# A minibinder against the loops of a Methylococcales hydrolase

The site on this Methylococcales hydrolase posed a problem of mixed chemistry. Much of it consisted of loops rich in small polar residues, with lysines, arginines and a few aromatic rings spread across those loops and a neighbouring helix. A binder had to cover the rings, accommodate the positive charges and compensate polar groups for the water it displaced.

Target sequence: MLFRKNTDYQLSRLLLPLVVVLFSGCASTPEPKTSAVGSYNSASPTVDYALRLQGAPYRFGKDNPQEGFDCSGFVRHVYEHQGVHLPRTVAEMADALTPVPKNQAHPGDLVFFNTTGKPFSHVGIYVKDDKFVHAPSQRTGRVSVSSLKNSYWEKRFIAVRRP

Starting design, a helical minibinder of 71 residues: QPDYESEEFDLFLQTFFEYLHEREPGVTVEQAERRLRERGITREDLDEYLDTTDAEEHARIFERFLARKPQ

A model of the two together, with the target as the first chain:
């Protein structure tokens, strides 16, 4: 099938005669794929598994790799894979888990944010070097790595908690 | 005005969708996006959202936006 093959970038005509339309088929400019994985020297099986789920689609209210994940569904799934059972919602996770000072975050710790104006409305898994992996949003969002130093996330940061 | 392909827009849309979904459980993220686009969200609207984390401010921004007539 035409668009099933991911060949919509075939000729410059695909991109150019319908530049606006063909570029709408290029919904996002893919960031250069970083093949050098050595930047994540993780001793955490939890983080290793979380990073393998990059690219899985975000789906509101879902918590499995076949349908996709919302933010807490992703975190819960990752920890279940490691034999640890977390509550389903962000607020319940935060309430149930041990507080950790931000400067003592370890790989696998949960990082919490206020994204909706309600405390503890978003969650991800700390990786290292101020990076975390999470399911961010449905529209173009996939499980991905973001930075605590990014202005959006830095302003919204609330807490680190340890499962 | 806003870059509809930006991560900032996607995160704003997610928050707006969740706000709507609490009030209209049947709304989809696609329907929420259509409401934003039809009402002409501006870069200034996005910047106002980005500048605050307060729940009452977010609700005020969203309700002001929802009160606009579709274009």
């Amino acid at each position: 099938m035409l668009f099933r093959k991911n060949t919509d970038y075939q000729l410059s005509r695909l991109l150019l005669p319908l530049v606006v339309v063909l570029f709408s088929g290029c919904a996002s400019t893919p960031e250069p794929k970083t093949s050098a994985v050595g930047s994540y020297n993780s001793a955490s099986p939890t983080v290793d598994y979380a990073l393998r789920l990059q690219g899985a689609p975000y789906r509101f209210g879902k918590d499995n790799p076949q349908e996709g994940f919302d933010c807490s569904g992703f975190v819960r799934h990752v920890y279940e894979h490691q034999g640890v059972h977390l509550p389903r919602t962000v607020a319940e996770m935060a309430d149930a888990l041990t507080p950790v000072p931000k400067n003592q975050a370890h790989p696998g710790d949960l990082v919490f944010f206020n994204t909706t104006g309600k405390p503890f409305s978003h969650v991800g898994i700390y990786v290292k070097d101020d990076k975390f992996v999470h399911a961010p949003s449905q529209r173009t969002g996939r499980v991905s790595v973001s930075s605590l130093k990014n202005s959006y996330w830095e302003k919204r940061f609330i807490a680190v908690r340890r499962p | 005005q806003p870059d509809y392909e930006s991560e900032e827009f996607d995160l704003f849309l997610q928050t707006f969708f969740e706000y709507l979904h609490e009030r209209e459980p049947g709304v989809t993220v696609e329907q929420a996006e259509r409401r934003l686009r039809e009402r002409g969200i501006t870069r200034e609207d996005l910047d106002e959202y980005l500048d605050t984390t307060d729940a009452e401010e977010h609700a005020r921004i969203f309700e002001r936006f929802l009160a606009r007539k579709p274009q």

All structures and binding effects here were model predictions, and experiments might show something different. Each candidate carried one mutation and was compared with the working design, the best sequence up to that point.

## Contacts around the target's helix and loops

The first candidate carried Y49->T in the binder's third helix. Y49 had rested against target Y152 and hydrogen-bonded to both that residue and the backbone of target T115. Under this variant, the predicted interaction with the target was essentially unaffected. T49 lost those contacts and only grazed target R156, so the contacts did not explain why the mutation was tolerated. The working design kept Y49.

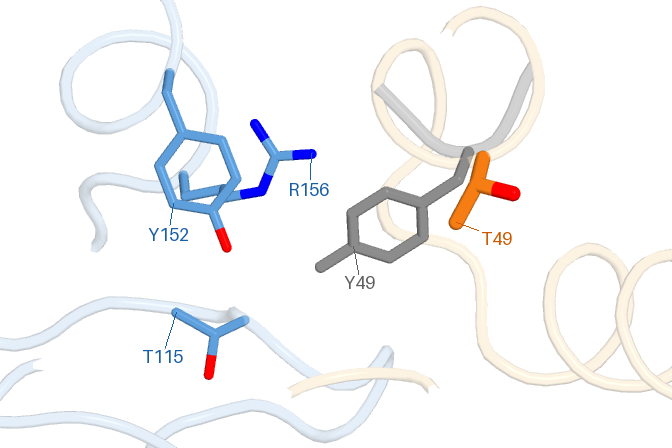
Y49->T, with the old side chain in gray, the new one in orange, and target T115, Y152 and R156 in blue. Dashes in these pictures mark polar contacts in a single prediction; some don't hold up in repeat predictions, and the text doesn't count them.

V29->Y placed an aromatic ring in the second helix, where valine had leaned on target Q138. Predicted affinity following the mutation turned out lower. The candidate had no reliable bound arrangement from which to read new contacts. Tyrosine may have been too bulky for the space beside Q138, and V29 stayed.

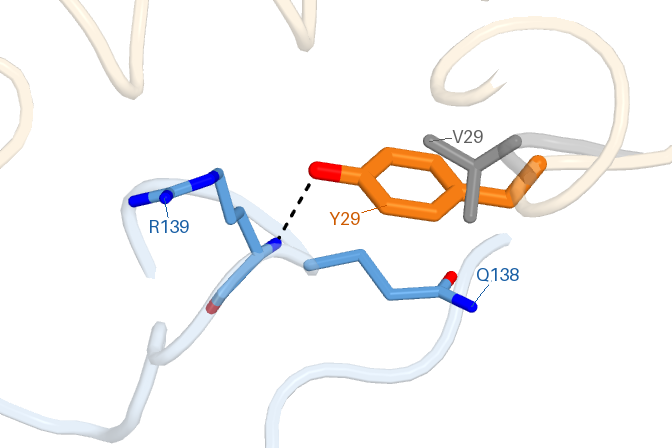
V29->Y beside target Q138 and R139.

E7->D shortened an acidic side chain in the first helix that had only brushed target S146 and W153. Introducing it lowered modelled binding to the target. The binder could not be placed with confidence, and such faint original contacts offered little explanation. Aspartate's weaker preference for helices was one possible cause. E7 was retained.

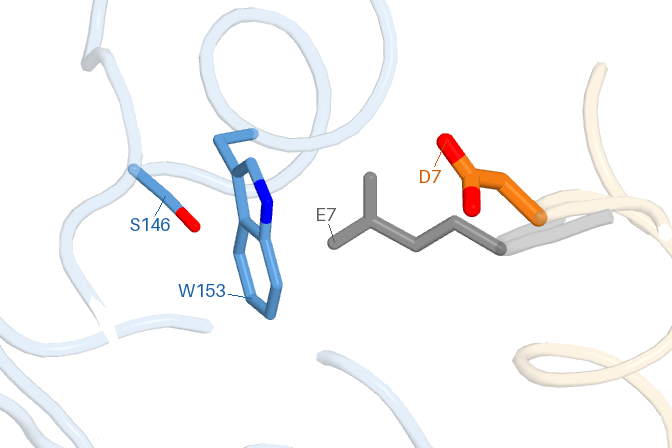
E7->D laid onto the earlier design's pose, with target S146 and W153.

## The target's threonine and glycine loop

H58->T altered the binder's fourth helix, where histidine had lain against target T116. Bearing this mutation, the binder was predicted to bind the target more strongly. T58 sat against the next residue of the loop, target G117. Because glycine has no side chain, a compact neighbour can approach its backbone closely, and threonine may have fitted there better than an imidazole ring. This candidate became the working design.

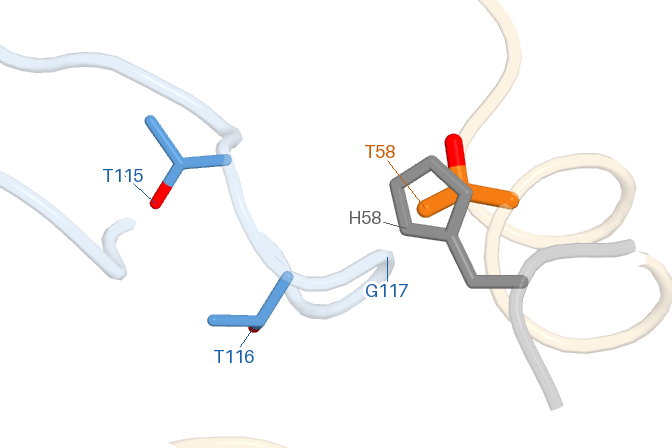
H58->T next to target T115, T116 and G117.

T15->G removed a side chain from the first helix. In the working design, T15 had contacted target T115 and T116 and hydrogen-bonded to the T115 backbone. Under the glycine variant, the computed interaction with the target was favoured. G15 made only glancing contact with those threonines, and the hydrogen bond was gone. Glycine usually destabilises a helix as well, so the gain had no obvious source, although the extra room may have let the loop settle more comfortably. G15 was carried forward with T58.

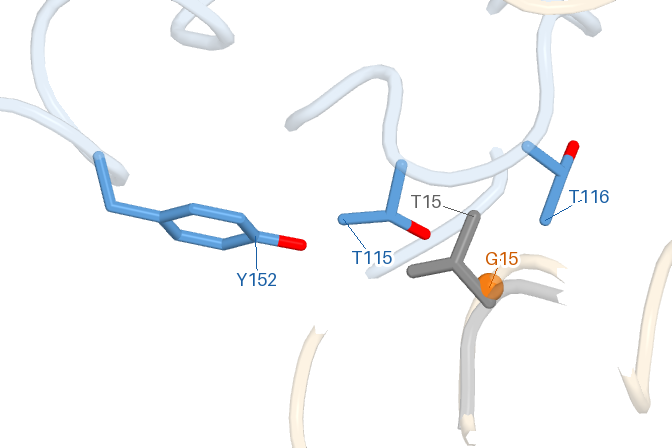
T15->G with target T115, T116 and Y152.

Y49->F deleted the hydroxyl of the binder's tyrosine. Y49 had hydrogen-bonded to target Y152 and the T115 backbone, lain against Y152 and R156, and bonded to R156 through its own backbone. Predicted affinity following the mutation turned out far lower. F49 kept the packing with Y152 and the backbone bond to R156 but lost the bonds to T115 and Y152. Elsewhere, binder E18 gained contact with target T116, while binder D10 stopped packing against target R139. The ring may have shielded polar groups from water without offering them a partner, whereas the smaller threonine tried earlier could have let water in. Y49 stayed.

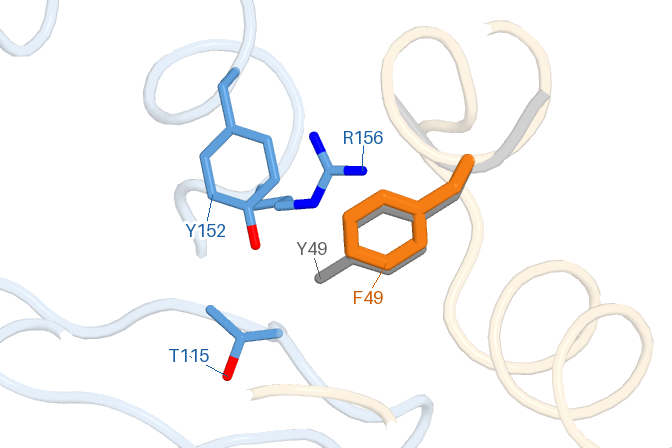
Y49->F with target T115, Y152 and R156, the old binder laid onto the new pose.

## The binder's helices, at and behind the contact surface

F12->L exchanged an aromatic side chain for an aliphatic one at a first-helix position with no persistent target contact. Introducing it raised predicted binding to the target. L12 also stayed clear of the target, but binder E18 now met target T116 and binder A55 met target P119. The effect was probably indirect, perhaps a repacking of the helices that brought them closer to the loop. L12 joined G15 and T58 in the working design.

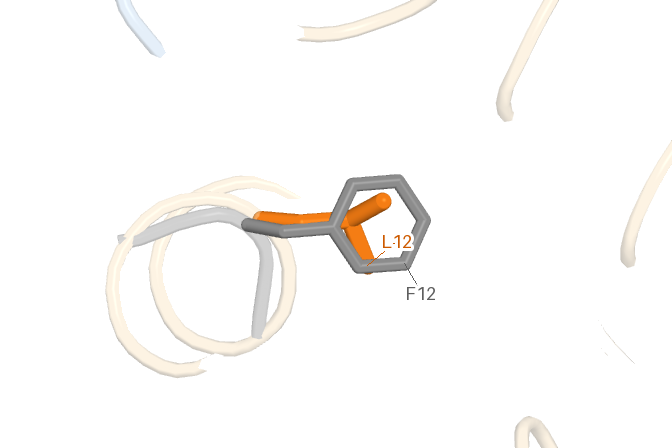
F12->L, with no target residue near enough to be drawn.

L50->V shortened a third-helix residue whose side chain had pressed against target Y152 and whose backbone had hydrogen-bonded to target R156. Bearing valine, the binder was expected to bind much less strongly. V50 preserved the backbone bond but no longer reached Y152. The lost packing may have contributed, as may valine's branching at the beta carbon, which suits a helix less well than leucine's shape. The mutation was dropped.

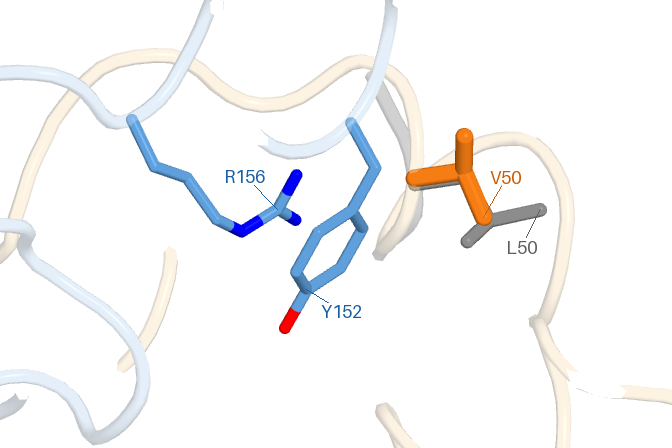
L50->V facing target Y152 and R156.

T58->Q lengthened the binder side chain that by then nestled against both target T116 and G117. Under this variant, the modelled interaction was strongly disfavoured, and no dependable picture of the complex emerged. Together with the earlier histidine, the result suggested that this part of the loop preferred a short side chain to a larger polar one. T58 was kept.

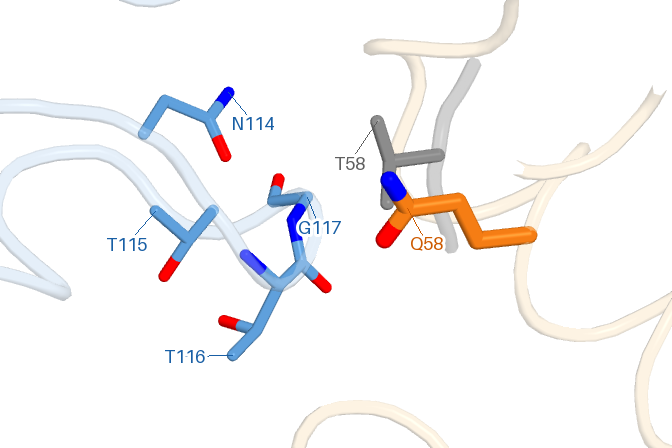
T58->Q along target N114, T115, T116 and G117.

A67->R added a positive charge to the fourth helix, where alanine had made no lasting contact with the target. Computed affinity following the mutation turned out about the same. R67 did not engage the target either, although binder A55 picked up a contact with target N114. The position probably lay too far from the interface for its charge to matter, and the working design kept A67.

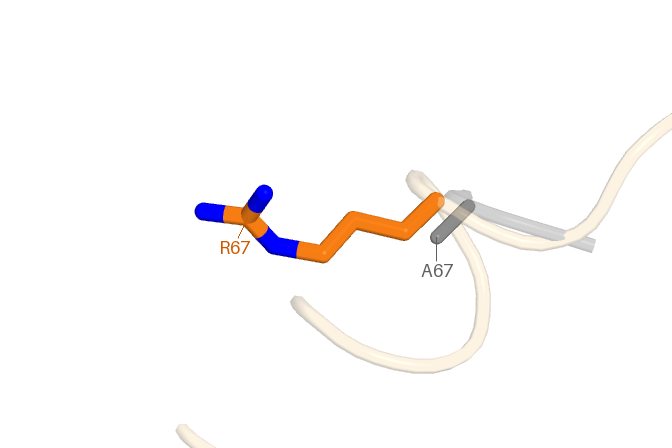
A67->R, with no target residue close enough to show.

Y49->F was tried again, now with L12 present. The binder's tyrosine had still rested on target Y152, hydrogen-bonded to Y152 and the T115 backbone, and held target R156 through its own backbone. Introducing phenylalanine sharply lowered predicted binding. As before, the packing and the bond to R156 survived while the bonds to T115 and Y152 disappeared. This time binder E18 lost its contact with target T116. Since the changes elsewhere differed between the two attempts, the missing hydroxyl was the likeliest common cause. Y49 remained.

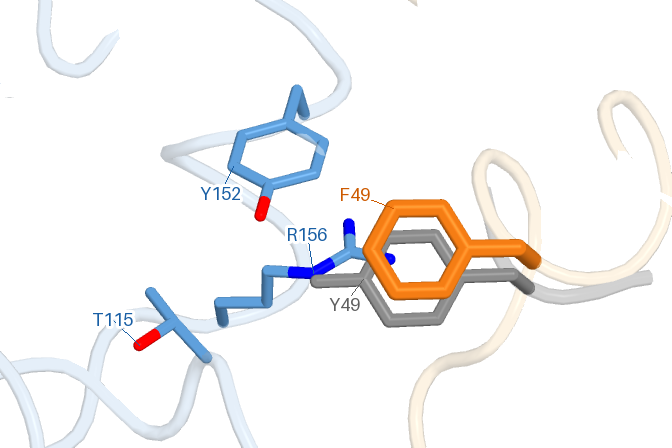
Y49->F beside target T115, Y152 and R156.

E18->Q neutralised a first-helix glutamate that had lain against target F60 and T116. Bearing this mutation, the binder was modelled to bind less strongly. Q18 stayed on F60 but lost T116. The two side chains are similar in size, so either that lost contact or the loss of negative charge near a basic surface could have been responsible. E18 was retained.

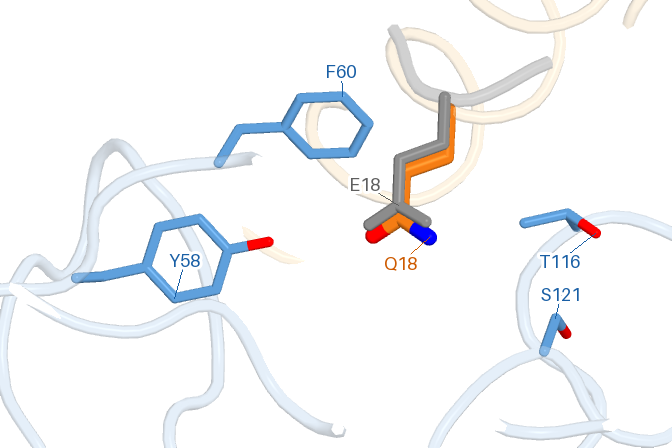
E18->Q among target Y58, F60, T116 and S121.

F62->I replaced a fourth-helix ring that had been in contact with target T116. Under the isoleucine variant, interaction with the target was predicted to be heavily disfavoured. The binder's placement became too uncertain to assign contacts. A shorter, branched side chain may have failed to cover T116 or to support the surrounding helices, and F62 stayed.

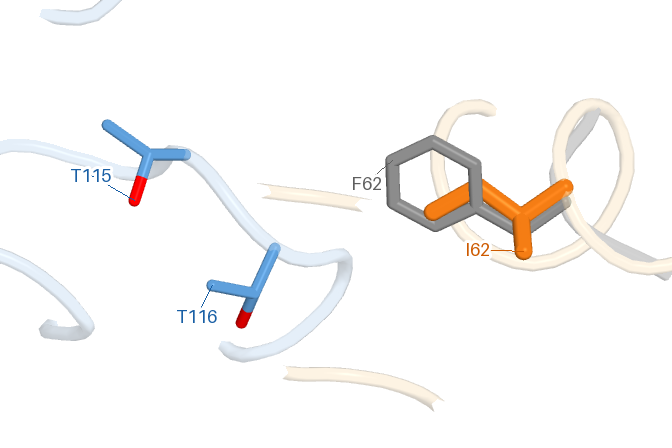
F62->I laid onto the earlier design's pose, with target T115 and T116.

## Target R139 and the aromatic patches

L13->I moved the branch point of a first-helix side chain that had only skimmed target R139 in the working design. Predicted affinity following the mutation turned out roughly unchanged. I13 made fuller contact with R139, binder E33 also packed against that arginine, and binder A55 reached target N114. These additions apparently contributed little, or were offset by isoleucine's poorer fit in a helix. The working design kept L13.

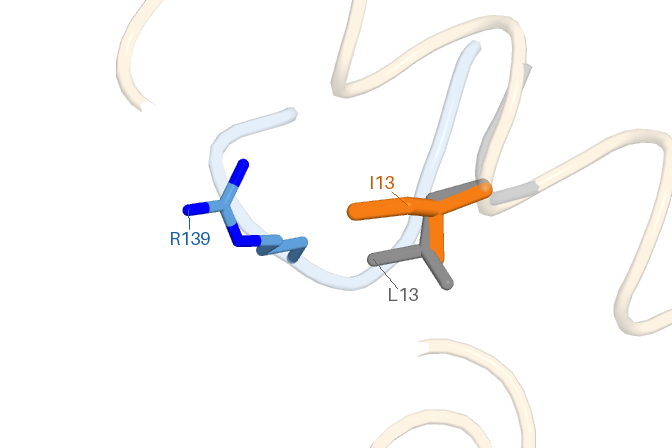
L13->I next to target R139.

Q14->N shortened a first-helix amide by one methylene. Q14 had lain against target Y58 and S137 while hydrogen-bonding to Y58 and the backbone of target Q138. Introducing asparagine greatly lowered computed binding. N14 touched S137 and Q138 and hydrogen-bonded to Q138, and binder E22 gained packing against target K118, but contact with target Y58 vanished. Glutamine's length seemed necessary to bridge the two target loops, and Q14 was kept.

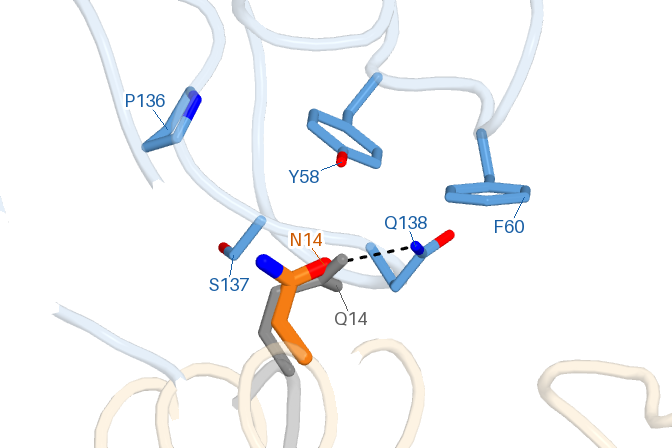
Q14->N with target Y58, F60, P136, S137 and Q138.

L50->I put an isomer in place of the binder leucine that had packed against target Y152 and made a backbone hydrogen bond to target R156. Bearing isoleucine, the binder was predicted to bind far less strongly. I50 retained these interactions, so the contacts alone did not explain the drop. Valine and isoleucine both branch at the beta carbon, which pointed to side-chain shape or helix strain as a better shared explanation than reach. L50 stayed.

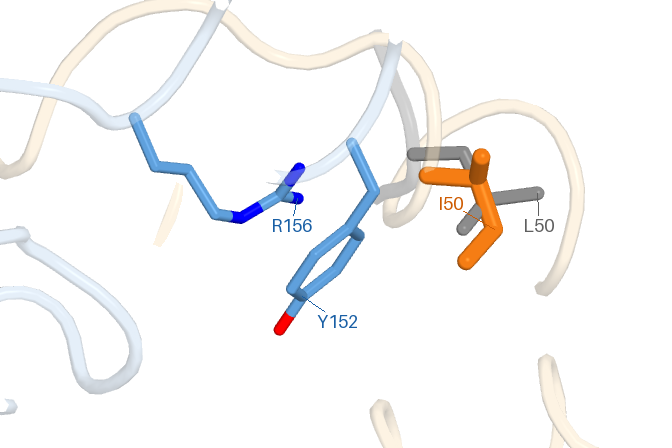
L50->I facing target Y152 and R156.

F17->N put a small amide in the first helix, where phenylalanine had met the ring of target F60. Under this variant, the modelled interaction was strongly disfavoured. The binder adopted a different pose, with N17 only lightly touching target T115, Y152 and R156. The pairing of aromatic rings had probably helped to orient the whole binder, a role for which asparagine was too small and polar. F17 was retained.

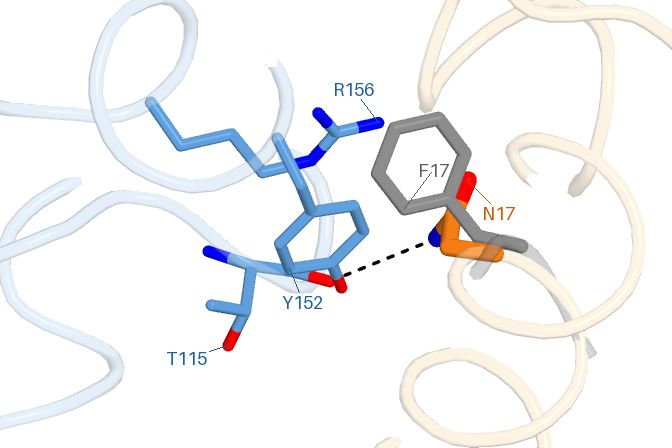
F17->N with target T115, Y152 and R156, the old binder laid onto the new pose.

## The interface as a whole

The best design carried F12->L, T15->G and H58->T, and its predicted binding was far better than that of the starting design. Its interface was modelled with confidence.

Final sequence: QPDYESEEFDLLLQGFFEYLHEREPGVTVEQAERRLRERGITREDLDEYLDTTDAEETARIFERFLARKPQ

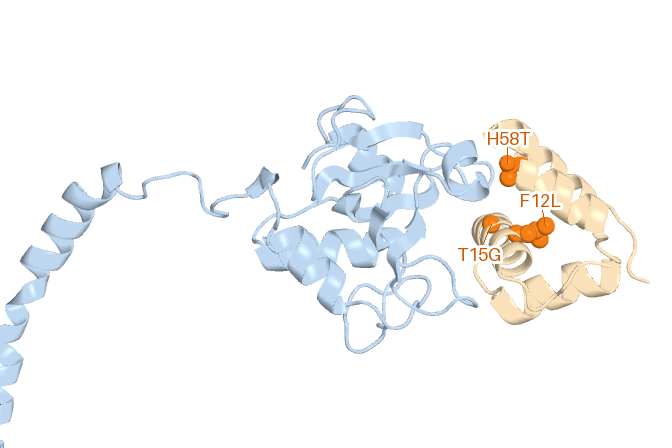
The final complex, with the target in pale blue, the binder in pale orange and the side chains that differ from the start as orange spheres.

The predictions favoured a binder that combined nonpolar packing on the target's rings with well-placed hydrogen bonds. On the first helix, this meant an aromatic F17 against target F60, supported by H21 and an acidic E18, and a Q14 long enough to link target Y58 with the Q138 backbone. On the third helix, it meant leucine at position 50 against target Y152, beside a Y49 whose hydroxyl could bond to Y152 and the T115 backbone. Threonine was tolerated at position 49 in the starting design, but a ring without the hydroxyl fared badly both times it was tried.

Along target T115 to G117, the predictions favoured small residues at binder positions 15 and 58 and a ring at 62, with leucine at 12 away from the contact surface. Binder D10 and E33 formed salt bridges with target R139, E22 paired with target K118, and L11 covered target Y152 and W153, although no mutation tested these binder positions.

The models argued against beta-branched replacements at binder positions 50 and 62, shorter side chains at 7 and 14, a small polar residue at 17, a neutral amide at 18, and added bulk at 29 or 58. Extra contacts alone were a poor guide to predicted binding, which appeared to depend more on side chains whose size and shape matched the local surface.